# Nanobody variants against a deazaflavin-dependent oxidoreductase

The starting design is a nanobody that sits against strands and neighbouring loops of a nitroreductase family deazaflavin-dependent oxidoreductase from a Chloroflexota bacterium. All structures and effects on binding described here come from computer prediction, not experiment.

Target sequence: MALPTAAYRLIGRLSTSRFDRRLHPLLYRLTGGRGIVGRVLGCEMVLLTTTGRASGKSRSVTLFAFPVDGGSVPGSWAVIGSRGGSKIIPGWYRNLVASPRATVQHRDRSFAARAREVSGEEYEGIFERAAHAYPGYRLYRAESPVHVPIVVLEPVGQSSVP

Starting nanobody: QVQLQESGGGLVQAGGSLRLSCAASRSISIFAFLNWYRQPPGMQRELVATIYSDGGTYYADSVKGRFTISRDRARNTVYLQMNSLKPEDTGVYYCNAERYDGSGGKEYDYWGQGTQVTVSS

In silico complex, binder last:
Amino acid sequence: MALPTAAYRLIGRLSTSRFDRRLHPLLYRLTGGRGIVGRVLGCEMVLLTTTGRASGKSRSVTLFAFPVDGGSVPGSWAVIGSRGGSKIIPGWYRNLVASPRATVQHRDRSFAARAREVSGEEYEGIFERAAHAYPGYRLYRAESPVHVPIVVLEPVGQSSVP
Amino acid sequence: QVQLQESGGGLVQAGGSLRLSCAASRSISIFAFLNWYRQPPGMQRELVATIYSDGGTYYADSVKGRFTISRDRARNTVYLQMNSLKPEDTGVYYCNAERYDGSGGKEYDYWGQGTQVTVSS
Repeated sequence: MALPTAAYRLIGRLSTSRFDRRLHPLLYRLTGGRGIVGRVLGCEMVLLTTTGRASGKSRSVTLFAFPVDGGSVPGSWAVIGSRGGSKIIPGWYRNLVASPRATVQHRDRSFAARAREVSGEEYEGIFERAAHAYPGYRLYRAESPVHVPIVVLEPVGQSSVP
Repeated sequence: QVQLQESGGGLVQAGGSLRLSCAASRSISIFAFLNWYRQPPGMQRELVATIYSDGGTYYADSVKGRFTISRDRARNTVYLQMNSLKPEDTGVYYCNAERYDGSGGKEYDYWGQGTQVTVSS
């Protein structure tokens, strides 16, 4: 879905609001990622839970996530630290650098994951697939004063079902 | 509930070695992450090492090459072998285990009480 540049800027700004950052993860968790909280603008969403490096407490965020097949652990997802075009390095990324482990919820299933930052050809391949699905990433990266990281979340063999 | 008990801390001279143990009251196979943290005097707690459920490991840059995390599932115990110790390694070392319940996003996070490691120059 291609939108005007101004729409991608607005979406980027809305995705960084404190209210949206708190509400979306709660709704995602409560609904099991069903409905409009689990797929936004045609992109799959995950609930990523990381450990705060200063606090040691869990922190959760909802992110666009892109499947990563071939050359990675099956069931892996890529997430992108563009922060909707803002200059701020995302807290979840800083958390993963300090502690490369996370819990990922995709829809009604969750798994423990190892975080792996990607570079080179792997980075570009994932970025191009993500930007094809959500063209706003091209805008955010072009305007970012810092490198936009991509992290692959690889399952470590845990998938809990009640 | 799961209880974690650290042991093996003590006073050691720089260049020496210690092996920390963390005994769990339940099977350690249920945890996605088994971690060692340390808290240096007057500083924030920091991650030292992780062993993932699939056996992969992670080490902080400050300890890489000197420390080794391992586990013994039969004894429900996690180890931290610490070699070539430096005064900067001084602190309270904590064992930490994480499990998640995928329904509803529950997280289980268990901590030991800590064991003191002091490295003298």

Numbering is sequential along each chain, without an antibody scheme. The nanobody's Phe33, Tyr37 and Glu98 gather around target Arg101. Its CDR2 loop meets target Pro100, Arg114 and Val156, while Tyr100 in CDR3 lies across target Thr103, Ser110 and Phe111. Replacements are always in the nanobody, and the residues they contact are the target's.

1. How is F31Y/D54Y predicted to bind compared with the starting design? Phe31 in CDR1 grazes target Gln158, while Asp54 in CDR2 forms a salt bridge with Arg114 and rests on Val156. Predicted binding is far weaker, with no reliable pose. Losing the charge pair is a plausible cause, though the replacements cannot be separated.

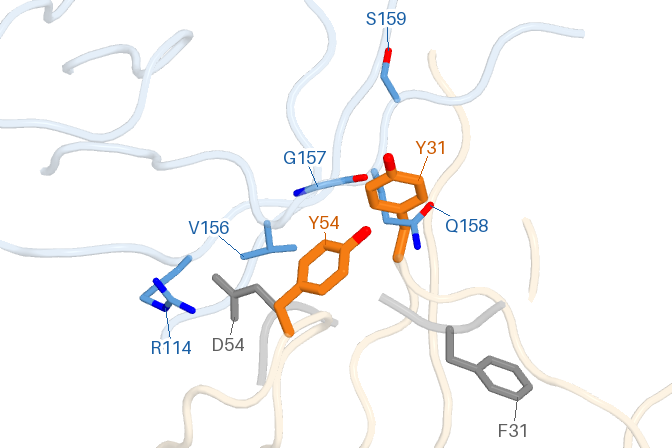
F31Y/D54Y laid onto the earlier pose near target Arg114, Val156 and Gln158, with old side chains gray, new ones orange and target residues blue. Throughout, dashed lines are the polar contacts of just the one model drawn; the description keeps to bonds found in a majority of the models.

2. How does S29D/Y100F alter recognition of the target? Ser29 in CDR1 has no steady contact. Tyr100 lies against target Thr103, Ser110, Phe111 and Gln158 and hydrogen-bonds to the Ser110 backbone. Predicted recognition improves, and this variant becomes the best design so far. Phe100 gives up the hydrogen bond and Gln158 but reaches Ala112, while Asp29 makes no steady contact. The patch may prefer a nonpolar ring, although either replacement could contribute.

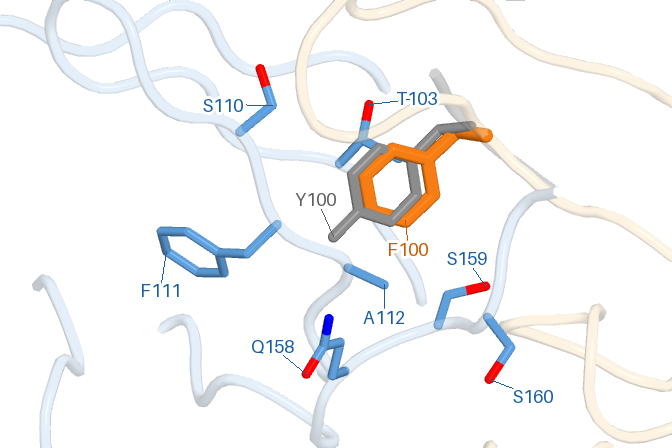
Y100F beside target Thr103, Ser110, Phe111 and Ala112.

3. Would G56L/F100W loosen the nanobody's grip? Gly56 in CDR2 only brushes target Arg114, and Phe100 covers Thr103 and Ser110 through Ala112. Yes, the predicted grip loosens sharply, and no dependable pose emerges. Both replacements add bulk, so either might crowd the interface.

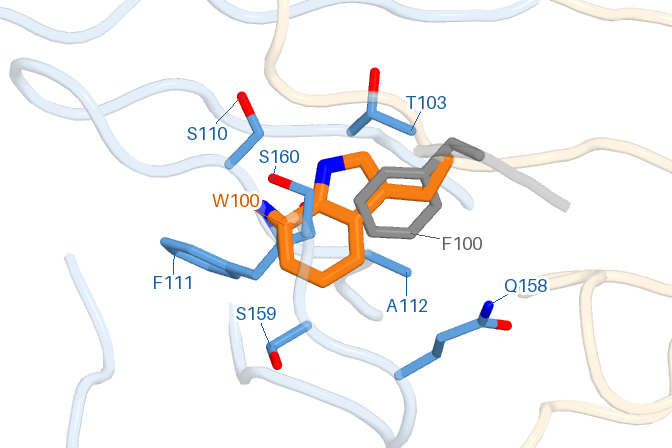
F100W beside target Thr103, Ser110, Phe111 and Ala112.

4. Is N35D/Y52L favourable for binding? Asn35 in CDR1 touches target Arg101. Tyr52 in CDR2 hydrogen-bonds to the Pro100 backbone and leans on Arg101, Arg114 and Val156. No, the pair is predicted to be strongly unfavourable, leaving the placement uncertain. Leucine lacks tyrosine's flat ring and hydroxyl, but the new charge at 35 may also matter.

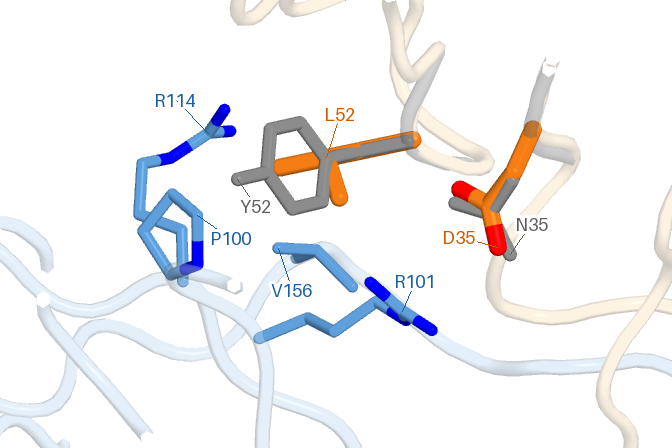
N35D/Y52L laid onto the earlier pose near target Pro100, Arg101, Arg114 and Val156.

5. How does G102L bind compared with the best design so far? Gly102 in CDR3 makes only glancing contact with target Ser110. The variant is predicted to bind much more weakly and has no convincing pose. So light a contact does not explain this; the loop may need glycine's flexibility or small size.

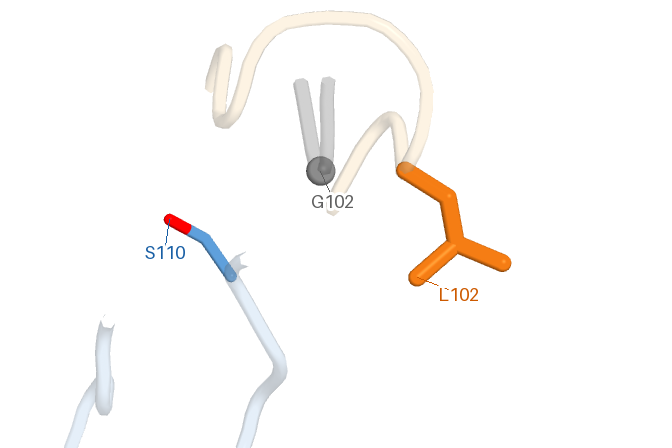
G102L beside target Ser110.

6. What does Y52F do to recognition? It removes the hydroxyl from Tyr52, which bonds to the target's Pro100 backbone. Predicted recognition worsens. Phe52 still lies against Arg101, Arg114 and Val156, so the missing hydrogen bond is the likely cost.

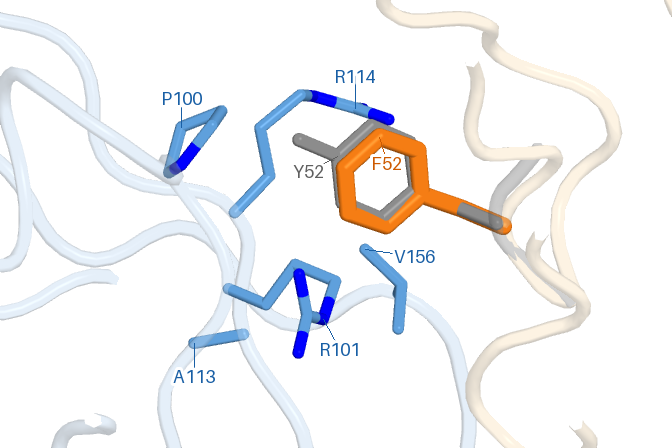
Y52F among target Pro100, Arg101, Arg114 and Val156.

7. Would the D54N variant lose grip? Asp54 pairs with target Arg114 and meets Val156 through packing and a backbone-to-backbone hydrogen bond. Yes, its predicted grip is far looser. Asn54 keeps only the Val156 packing. Elsewhere, nanobody Asn35 leaves target Arg101, and Glu107 loses its bond to target Ser58. Asparagine is nearly the same size as aspartate, which points to the negative charge as essential.

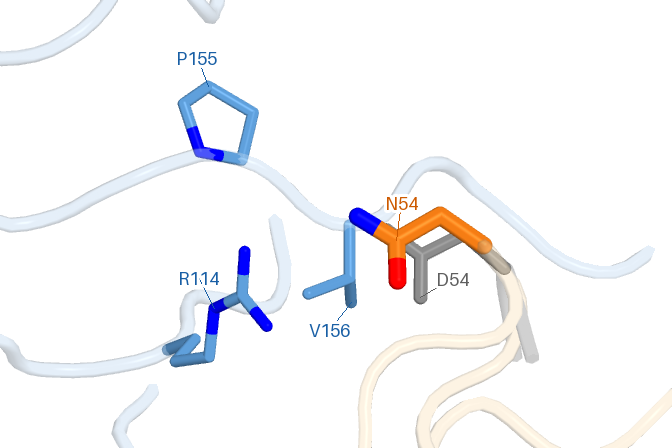
D54N beside target Arg114, Pro155 and Val156.

8. Does F33Y/F100Y favour binding? Phe33 in CDR1 sits against target Arg101, Ala102, Ala112 and Ala113, and Phe100 covers the adjoining patch around Phe111. No, the prediction is strongly unfavourable and gives no trustworthy pose. Each ring gains a hydroxyl, which can be costly to bury, but this variant cannot show which one matters.

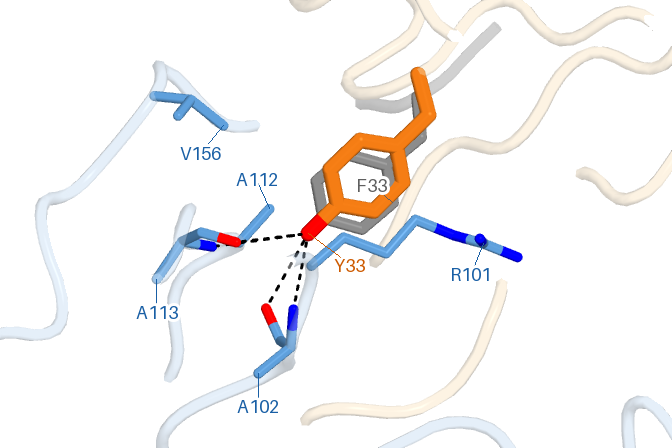
F33Y beside target Arg101, Ala102, Ala112 and Ala113.

9. How does N35D/F100M bind relative to the best design so far? Asn35 touches target Arg101, and Phe100 spans Thr103 and Ser110 through Ala112. Binding is predicted to be far weaker, without a settled pose. Flexible methionine may fit less well than a ring, or Asp35 may put a second acid too near the nanobody's Glu98.

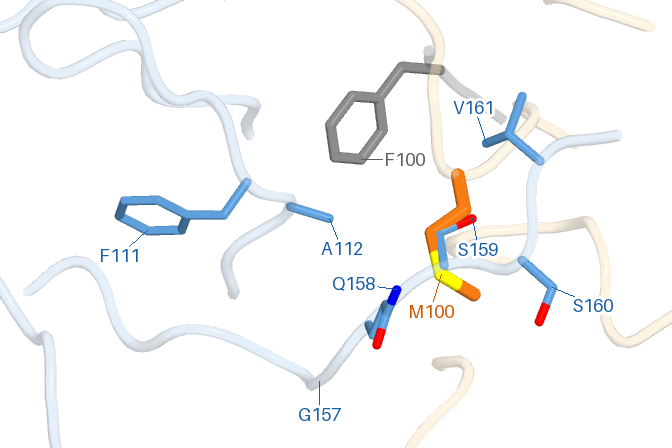
F100M laid onto the earlier pose near target Phe111, Ala112 and Gln158.

10. How does F33Y alone affect recognition? Phe33 rests on target Arg101, Ala102, Ala112 and Ala113. Predicted recognition is essentially unchanged, so Phe33 stays. Tyr33 keeps Arg101 and trades the alanine packing for hydrogen bonds to the Ala102 and Ala113 backbone, apparently an even exchange. This suggests that the loss in variant 8 came from Tyr100 or from the combination.

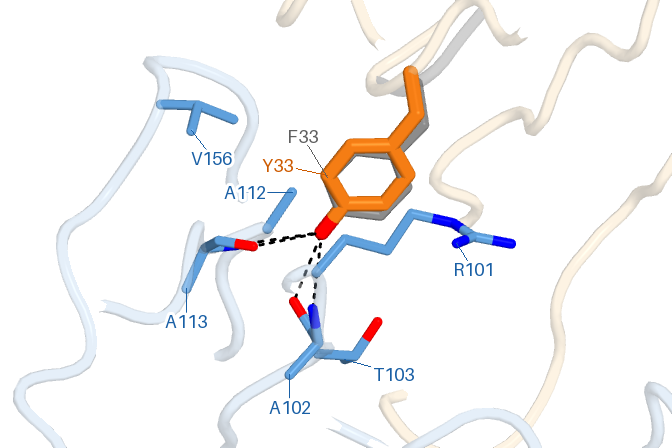
F33Y near target Arg101, Ala102, Thr103 and Ala113.

11. Would Y52Q weaken the grip? Tyr52 bonds to the target's Pro100 backbone and packs against Arg101, Arg114 and Val156. Yes, the predicted grip weakens greatly, and the model cannot place the nanobody reliably. Glutamine can form hydrogen bonds, but it probably lacks the reach and broad face of tyrosine.

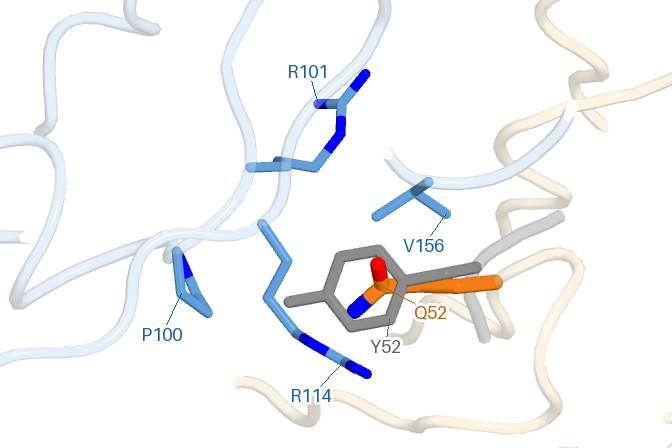
Y52Q among target Pro100, Arg101, Arg114 and Val156.

12. Is E107L a favourable replacement? Glu107 in CDR3 hydrogen-bonds to target Ser58 and Thr103. Yes, it is predicted to be strongly favourable and becomes the best design so far. Leu107 gives up those bonds and packs against Thr103. The nanobody's Ala32 and Phe100 gain contact with target Gln158, while Asn35 leaves Arg101. Glutamate's bonds may not have repaid the cost of pulling its charge from water, whereas leucine suits threonine's methyl group.

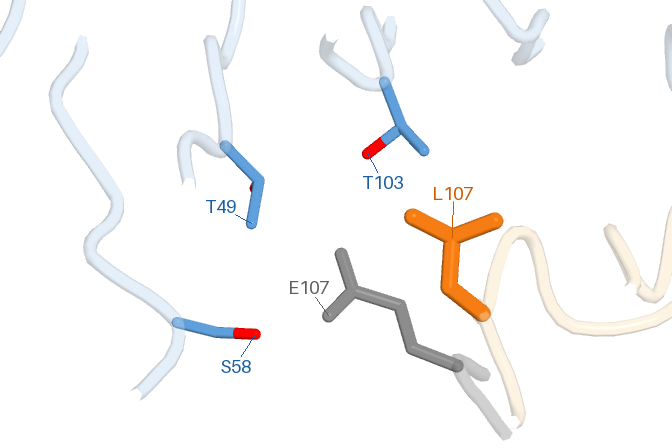
E107L near target Thr49, Ser58 and Thr103.

13. How does S53A bind compared with this Leu107 design? Ser53 in CDR2 hydrogen-bonds to the target's Val156 backbone and touches Gln158. Predicted binding is about the same, and Ser53 stays. Ala53 packs against Val156 and Gln158, which seems to offset the lost bond.

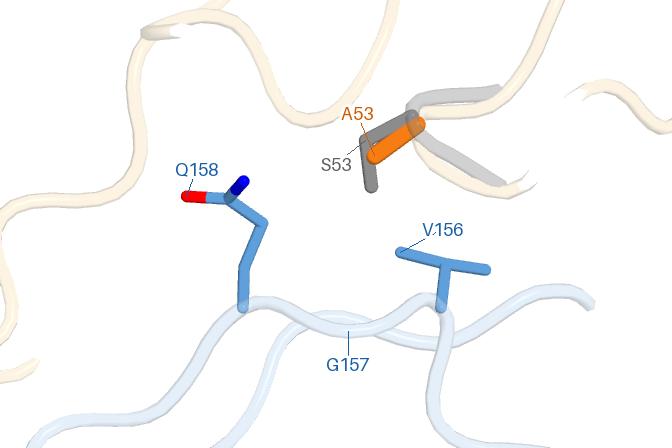
S53A beside target Val156, Gly157 and Gln158.

14. How does Y52V/E98D change recognition? Tyr52 now touches target Arg114 and Val156 and still bonds to Pro100. Glu98 in CDR3 packs against Arg101 and forms a salt bridge with it. Predicted recognition worsens greatly. Asp98 keeps its contacts, but Val52 retains only Val156. Nanobody Phe33 also loses target Ala112 and Ala113, and Ser53 loses its bond to Val156. The missing tyrosine is the likelier cause, although the shorter acid may contribute.

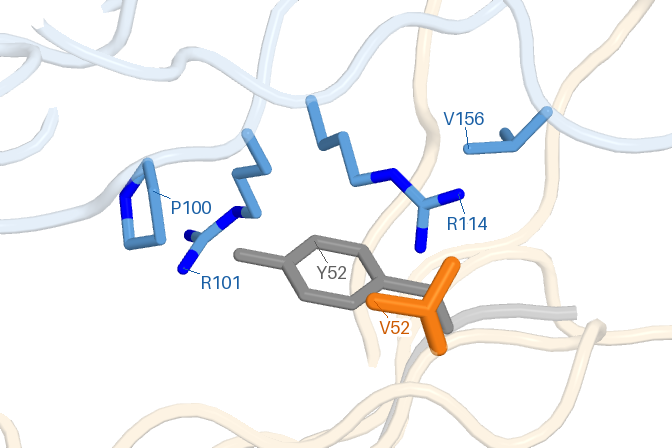
Y52V among target Pro100, Arg101, Arg114 and Val156.

15. Would Y52F/F100Y cost the nanobody grip? Tyr52 bonds to the target's Pro100 backbone, and Phe100 now reaches Gln158 and Ser159 as well as Thr103 and Ser110 through Ala112. Yes, the predicted grip is much looser. Phe52 loses the bond, though it and Asn35 regain target Arg101, and Tyr100 loses Ala112 and Ser159. Y52F alone cost less in an earlier design, so Tyr100 probably adds to the loss.

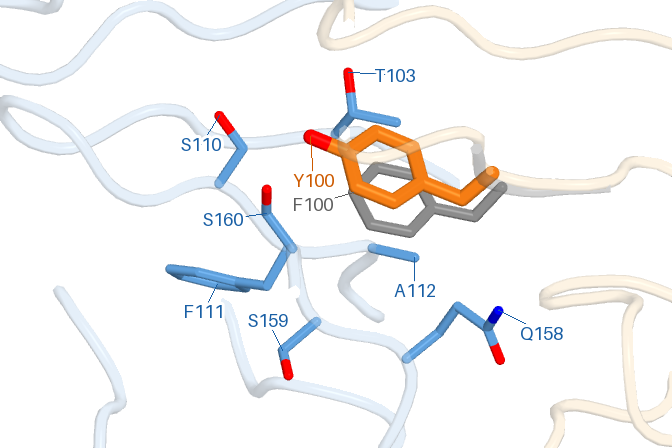
F100Y beside target Phe111, Ala112, Gln158 and Ser159.

16. Does D54R/G102A favour binding? Asp54 holds target Arg114 and Val156, while Gly102 skims Ser159 and Ser160. No, the pair is predicted to be highly unfavourable. Arg54 loses the salt bridge, touches Val73 and Val156, and bonds to the Pro155 backbone. Ala102 has no steady contact, and Phe100 loses target Ser159. Repulsion from Arg114 is plausible, but losing glycine may hurt too.

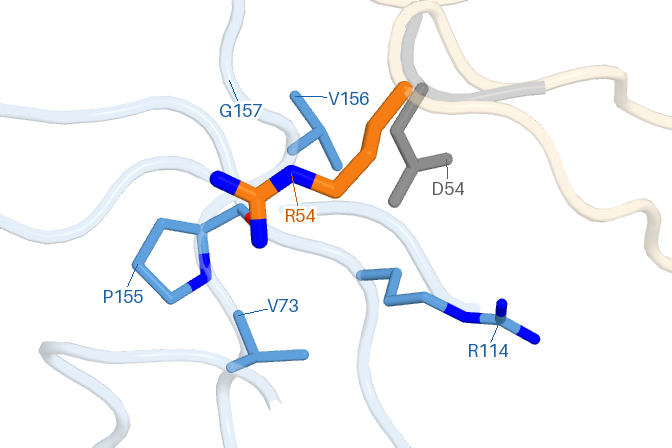
D54R near target Val73, Arg114, Pro155 and Val156.

17. How does F33W bind compared with the best design so far? Phe33 lies against target Arg101, Ala112 and Ala113. Predicted binding is weaker. Trp33 keeps Arg101 and Ala112 but exchanges Ala113 for Val156, suggesting that its larger ring fits less well than phenylalanine or tyrosine.

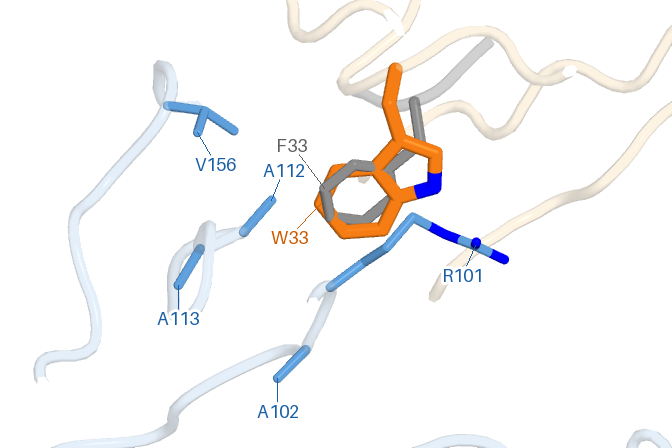
F33W near target Arg101, Ala112, Ala113 and Val156.

The best design overall is variant 12, carrying S29D/Y100F/E107L. It is predicted to bind far better than the start, with a confidently modelled interface in which Asp29 also makes a backbone hydrogen bond to target Gln158.

Final nanobody: QVQLQESGGGLVQAGGSLRLSCAASRSIDIFAFLNWYRQPPGMQRELVATIYSDGGTYYADSVKGRFTISRDRARNTVYLQMNSLKPEDTGVYYCNAERFDGSGGKLYDYWGQGTQVTVSS

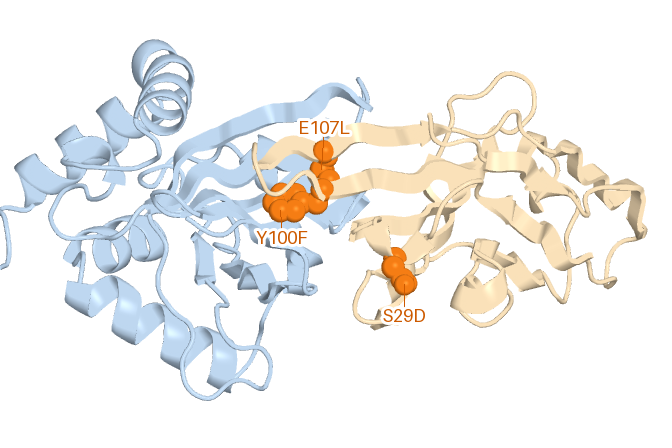
The final complex, with the target pale blue, the nanobody pale orange and side chains that differ from the start as orange spheres.

For this target, the predictions favour tyrosine at nanobody position 52, with its ring against target Arg114 and Val156 and its hydroxyl on the Pro100 backbone. They favour aspartate at 54, opposite target Arg114, and nonpolar leucine at 107, against Thr103. Phenylalanine fares best at 100, over target Ser110 through Ala112, though this position never changes alone. Position 33 accepts phenylalanine or tyrosine, and 53 accepts serine or alanine.

The nanobody's Tyr37 and Glu98 hold target Arg101, while Leu47 and Tyr58 cover Ser99 and Pro100, but no variant isolates their contributions. The predictions argue against losing the ring or hydroxyl at 52, removing the negative charge at 54, placing tryptophan at 33, or replacing Gly102 with a bulky side chain.